Antibody Fv changes against an alphabaculovirus endonuclease

The binder covered a mixed surface on an endonuclease from an unclassified Alphabaculovirus: strands with backbone open to hydrogen bonding, flanked by helices and loops bearing hydrophobic and charged side chains. All structures and outcomes here were computed, not measured in an assay.

Target: MFDNRLYSIYIIQTDKNQYYTGITSNVKKRFQQHVNGNGAKFLKCKNKIELVFQTPYTMCLSCSLKVEKKIKKRTKAFKIKLIKGCVDITKLVPPICRKRLCK

Starting Fv: VH: QVHLVQSGAEVKEPGSSVTVSCKASGGSFSNYLLSWVRQAPGQGLEWMGGIRPMFGTATSAQRFQGRVTFTADESTTTVYMDLSSLRSDDTAVYYCARESYGVYFGFTTYPLKSFDSWGQGTLVTVSS VL: EIVMTQSPATLSLSSGERATLSCRASRSVGFVLAWYQQKPGQAPRLLIYDASKRATGFSARFAGSGSGTEFTLTISSLQSEDSAIYYCQQYFSVFSRTFGQGTKVEIK

A model of the two together, with the target as the first chain:
Amino acid sequence: MFDNRLYSIYIIQTDKNQYYTGITSNVKKRFQQHVNGNGAKFLKCKNKIELVFQTPYTMCLSCSLKVEKKIKKRTKAFKIKLIKGCVDITKLVPPICRKRLCK
Amino acid sequence: QVHLVQSGAEVKEPGSSVTVSCKASGGSFSNYLLSWVRQAPGQGLEWMGGIRPMFGTATSAQRFQGRVTFTADESTTTVYMDLSSLRSDDTAVYYCARESYGVYFGFTTYPLKSFDSWGQGTLVTVSS
Amino acid sequence: EIVMTQSPATLSLSSGERATLSCRASRSVGFVLAWYQQKPGQAPRLLIYDASKRATGFSARFAGSGSGTEFTLTISSLQSEDSAIYYCQQYFSVFSRTFGQGTKVEIK
């Protein structure tokens, strides 16, 4: 049994200038859940949120979780560079997972 | 190649409301972040807030909270700014403006730039 | 709220001179700063983004620099068509965009 769903990595900016990284197979639906207060606990106490970055849906769950974890450990300055396209996110993806996803 | 075309000039009485429309063509409307910026005669630029049509989420600048509403209609690719309780110091040219986004190695970055496309402006005059 | 302060208010120079416009932010905005050119009766036009990247359609005579709280726009050889008001603007937060009050550049 295997999961055929492909995942996007996304970043949300809060009105307190904090950055939340997540993964999902549907960014529009997941972001709306966050807006409605039905999403991540971190975001429930924030007044306003906005989607500021997303990847295409090209990663399996395992790769997306690994990349998400790597991004979460980085500084705010790194996340801003990622959002602005100054950092190549594909260098965070394990080589084996890139071959599976980048057809 | 995004074109933003706004509704025509309006003359309003104090205490009334105004709606300014901004029709977008070219590109993907639902992915835009569309903002409103006003400029009183002889004055600088003032950001009022904006809307992201994909999510229907809107943000107003604090000084306009309670008086301004932003809406979007995807079927007509049009955004609207409604400003209520008009005063004489609301006389200004009202611009809609779009923030662009880009593609980087197949990844969408947002926002990529600040306001890279602007409507022609709509003069709203609030008579005394 | 991040306040943007521009100086000078007016810069009157002869054709061919170097114009230097300053913009200061009340808090760090990193490199997330834009400059706009506005001529009378026209909408503003994006000139510089991300502090130093020039928008399409502007000459290499326009250069932006700076980061954090202090930014500069330089016009290396002022032309008559450069007569305009120039605004800096931070977009560090998607929930707040603030403009400087503008610098008017005039040709004597």

Binder residues carry HC (heavy chain) or LC (light chain), and unprefixed residues are the target's. Numbering runs sequentially along each chain, not by an antibody scheme. Each mutant was built on and compared with the baseline, the best design so far.

HC Y104F removed the hydroxyl from a CDR-H3 tyrosine lying against G85. In its presence, predicted binding appeared unaffected, and the change was not kept. Phenylalanine still met G85, suggesting that the hydroxyl added little.

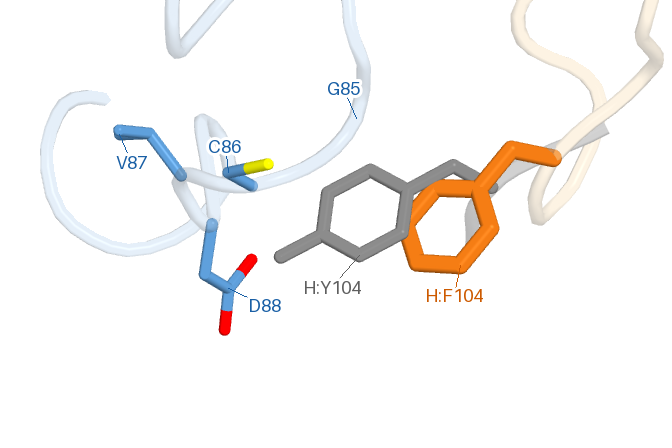
HC Y104F near G85 and D88, with the old side chain gray, the new one orange and target residues blue. Throughout, dashed lines are the polar contacts of just the one model drawn; the text goes by what most predictions agree on, which may be fewer bonds.

HC F107L replaced a CDR-H3 ring that rested on F53, T55, P56 and I89. With it included, the binder was predicted to track the baseline closely. Leucine kept all but F53, and although HC Y110 lost its backbone hydrogen bond with V52, a smaller hydrophobe seemed adequate.

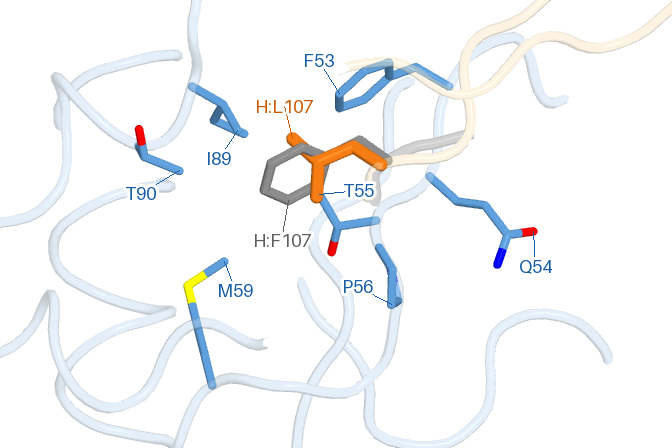
HC F107L beside F53, T55, P56 and I89.

HC T57Y enlarged a CDR-H2 residue that touched V35. The mutant was expected to bind as well as the baseline. Tyrosine met F31 instead and hydrogen-bonded to the I49 backbone, apparently an even trade.

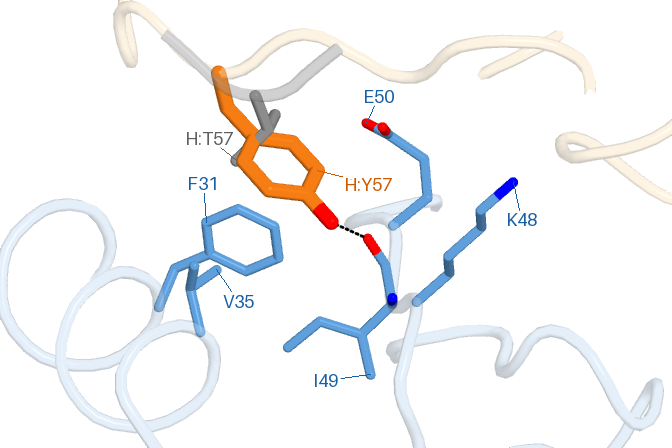
HC T57Y with F31, V35 and I49.

HC M54Y/F107S changed a CDR-H2 methionine that grazed K28 and the ring covering F53, T55, P56 and I89. The pair was neutral for modelled binding. Tyrosine settled against K28, while serine kept only T55. A gain may have offset a loss, or neither mattered much.

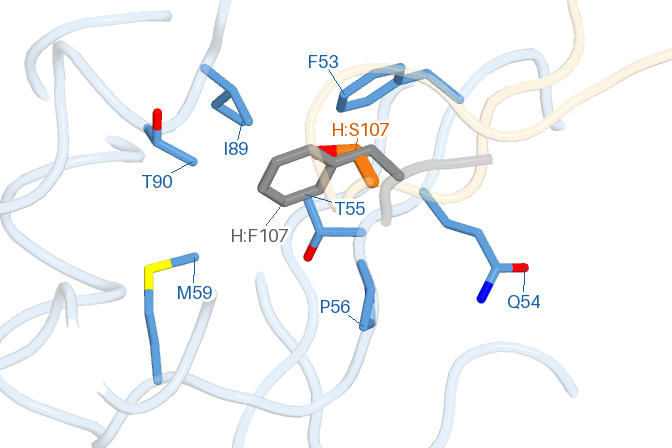
HC F107S near F53, T55, P56 and I89.

HC F107Y/LC G30D added a hydroxyl to that same ring and put aspartate at a CDR-L1 glycine with no lasting target contact. Together they appeared to improve predicted binding, and this mutant became the baseline. Tyrosine retained the ring's partners, and aspartate reached I80. The added contact or a negative charge near the lysines of that helix may have helped, but neither change was tested alone.

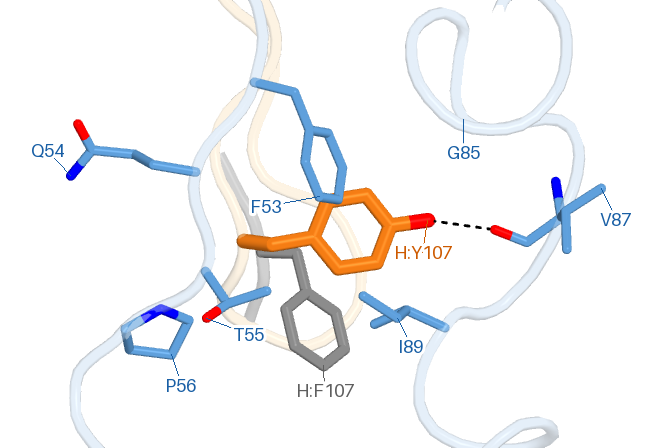
HC F107Y against F53, T55, P56 and I89.

HC Y107V/LC S93A shrank the tyrosine on that patch and a CDR-L3 serine that brushed Q13 and N17. In their presence, computed binding appeared unaffected. Valine held only F53 and T55, alanine stayed marginal, and the LC V94 backbone lost its hydrogen bond to Q13. Full coverage of the patch again seemed dispensable.

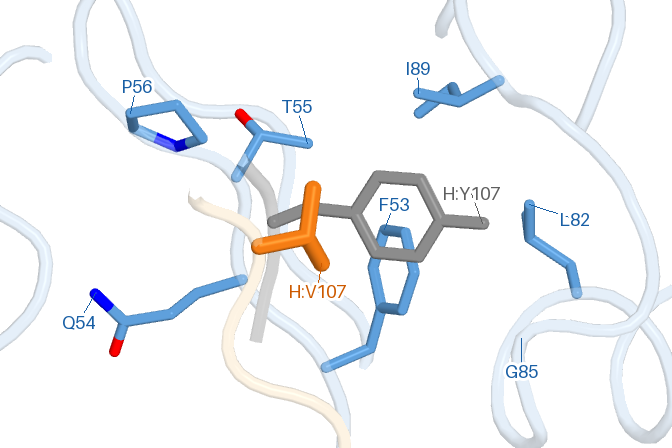
HC Y107V beside F53, T55, P56 and I89.

HC Y104L/T108V altered the ring on G85 and a CDR-H3 threonine paired backbone to backbone with Q54. With both included, the binder was expected to stay level with the baseline. Both contacts survived. The Q54 bond used main-chain atoms, which probably explained why the similarly shaped valine served as well.

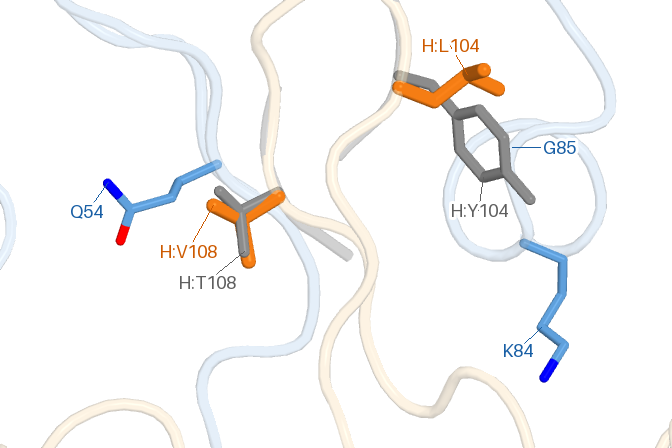
HC Y104L/T108V with Q54, K84 and G85.

HC G106I/LC D50Q replaced a CDR-H3 glycine that skimmed P56 and a CDR-L2 aspartate salt-bridged to K84. The mutant was predicted to bind far less tightly than the baseline and was dropped. It could not be placed reliably on the target. Neutral glutamine would forfeit the charge pairing, and isoleucine might strain a loop that relied on glycine's flexibility. Either could have been responsible.

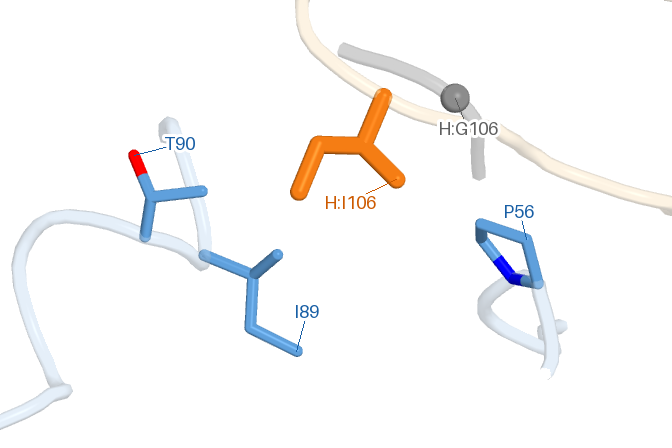
HC G106I near P56, I89 and T90.

HC Y110K/LC F31A removed two aromatics: the CDR-H3 tyrosine lay against V52 and bonded to it through the backbone, while the CDR-L1 phenylalanine covered I80, K81 and K84. The pair hurt predicted binding badly. No dependable bound arrangement emerged. Lost hydrophobic surface was a plausible cause, as was a new positive charge near K84, but the changes were not separated.

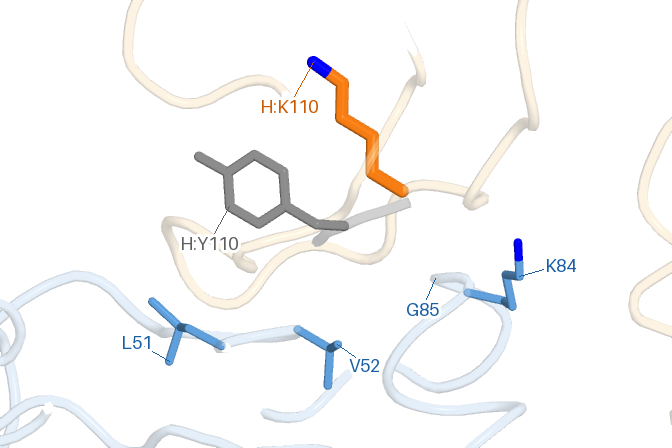
HC Y110K laid onto the earlier design's pose, with L51, V52 and K84.

HC T109L/LC S93D changed a CDR-H3 threonine that touched F53 and I83 and hydrogen-bonded to the I83 backbone, along with the serine bordering Q13 and N17. They appeared to have no real effect on computed binding. Leucine kept only F53 and aspartate remained peripheral, so the threonine's hold on I83 seemed expendable.

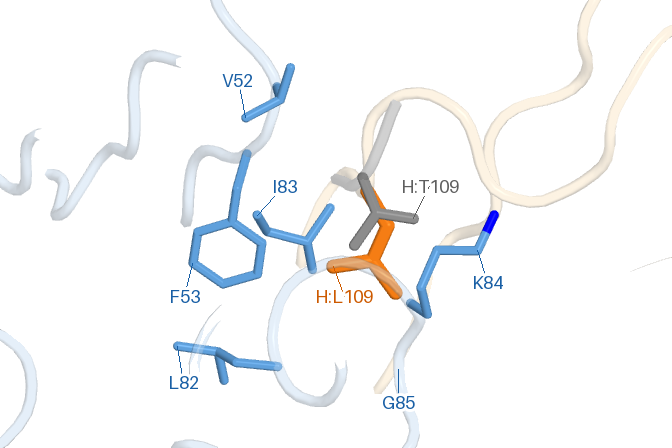
HC T109L beside F53, I83 and K84.

HC L34F enlarged a CDR-H1 leucine that made no consistent contact with the target. In its presence, predicted binding appeared enhanced, and it joined the baseline. Phenylalanine made no consistent contact either, and HC T109 lost touch with F53, so the contacts did not explain the gain. Better internal support for the binding loops was one possibility.

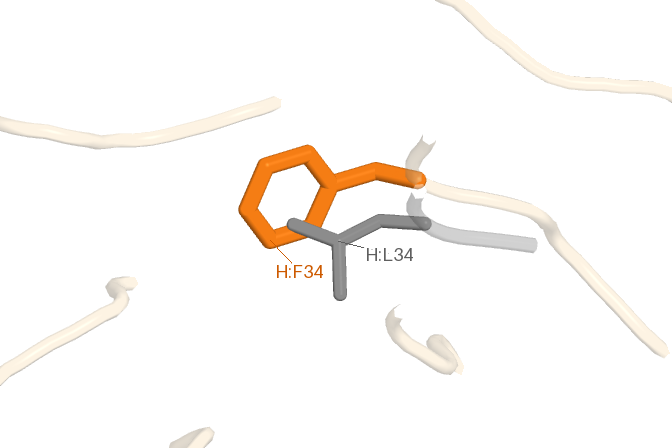
HC L34F, with no target residue close enough to draw.

HC F105P put proline into CDR-H3 in place of a ring that had no stable target contact in this baseline. With it included, the binder was predicted to track the baseline closely. Proline likewise found no partner, while HC T109 met F53 and bonded to the I83 backbone. The loop apparently tolerated stiffening here.

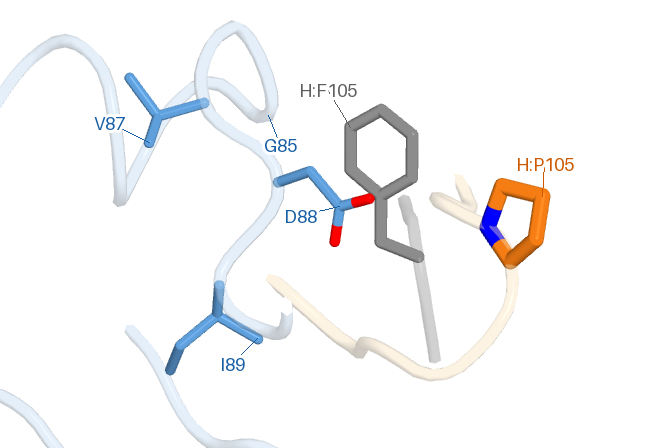
HC F105P near G85, V87 and D88.

HC F105Y/LC F95P changed that same ring and a CDR-L3 phenylalanine spanning T14, D15, K48, I49 and E50. The mutant was expected to bind far less tightly than the baseline. Tyrosine reached D88, but proline kept only K48. LC D30 and LC F92 left I80 and LC V94 lost its bond to Q13, though LC R97 gained a salt bridge with E50. Losing the broad LC ring was the likelier cause.

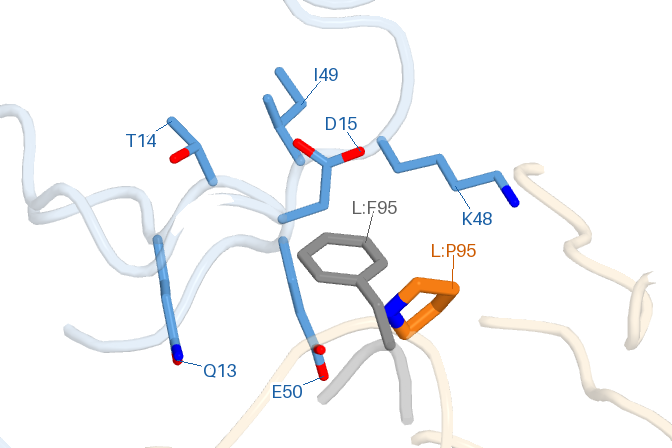
LC F95P with T14, D15, K48, I49 and E50.

HC M54Y/LC F95H replaced the methionine, by now resting on K28, and the same broadly engaged CDR-L3 ring. The pair hurt modelled binding and was set aside. Tyrosine stayed on K28, whereas histidine, like proline, held only K48. Again the LC V94 bond to Q13 went and the LC R97 bridge appeared. Since HC M54Y had been tolerated in an earlier pair, the smaller, more polar histidine was the main suspect.

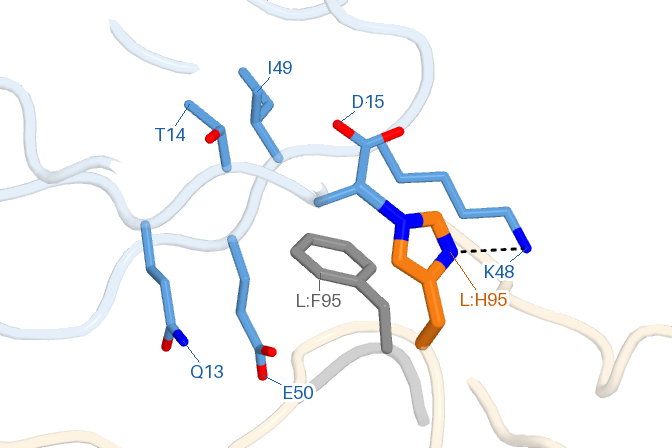
LC F95H with T14, D15, K48, I49 and E50.

HC Y104F/P111G changed the tyrosine on G85 and a CDR-H3 proline that only grazed K84. The pair appeared to improve predicted binding and was kept. Phenylalanine stayed on G85, glycine formed a new backbone bond with V52, and HC Y110 gained contact with L51 and a hydrogen bond to Q54. HC R52 lost its bond to L51, and some LC contact with K84 loosened. Unlike proline, glycine has an amide hydrogen to donate and is flexible, so it probably let the loop pair more fully with the target strand. The earlier neutral result for HC Y104F supported this reading, though HC P111G was never tested alone.

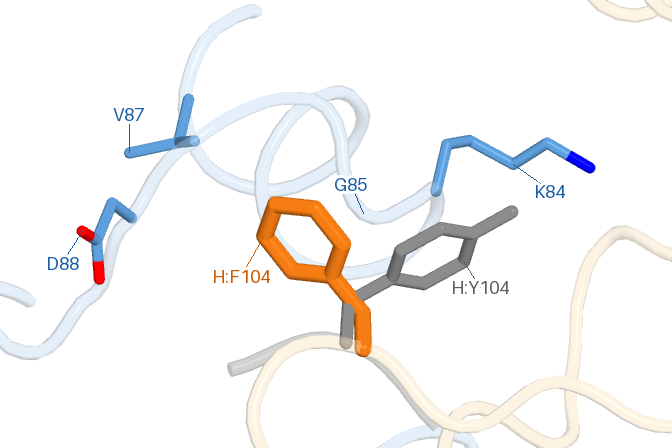
HC Y104F near K84, G85 and D88.

That mutant was the best overall, carrying HC L34F/Y104F/F107Y/P111G and LC G30D. Its predicted binding was far better than the starting design's, with moderate confidence in the modelled interface.

Final Fv: VH: QVHLVQSGAEVKEPGSSVTVSCKASGGSFSNYLFSWVRQAPGQGLEWMGGIRPMFGTATSAQRFQGRVTFTADESTTTVYMDLSSLRSDDTAVYYCARESYGVFFGYTTYGLKSFDSWGQGTLVTVSS VL: EIVMTQSPATLSLSSGERATLSCRASRSVDFVLAWYQQKPGQAPRLLIYDASKRATGFSARFAGSGSGTEFTLTISSLQSEDSAIYYCQQYFSVFSRTFGQGTKVEIK

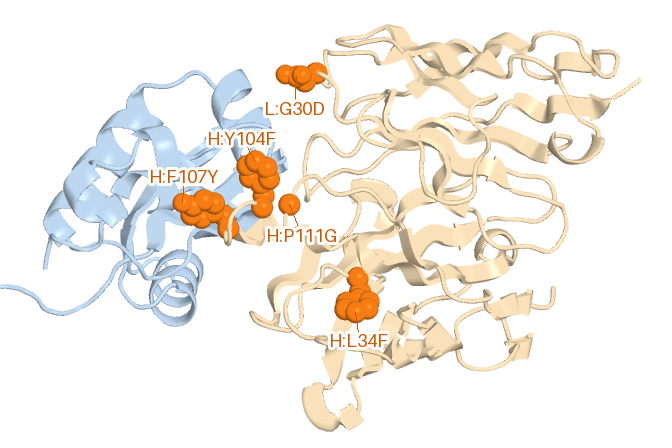
The final complex, with the target pale blue, the binder pale orange and side chains that differ from the start as orange spheres.

The predictions favored a CDR-H3 that paired its backbone with the target strand, HC T108 with Q54 and HC Y110 and HC G111 with V52. Around it they favored aromatic cover: LC F95 across T14, D15 and K48 to E50, LC F31 on I80 and K84, and HC Y110 along the strand. Opposite charges completed the site, LC D50 meeting K84 and HC R52 meeting E50, although HC R52 was never varied. The best design also held phenylalanine at HC 34, outside the contact surface, and HC Y107 together with LC D30.

HC 104 accepted aromatic or aliphatic side chains, and HC 57, 105, 107 and 109 were also forgiving. The changes to avoid, each seen only in a pair, were proline or histidine at LC 95, bulk at HC 106 with loss of the LC 50 charge, and removal of the rings at HC 110 and LC 31.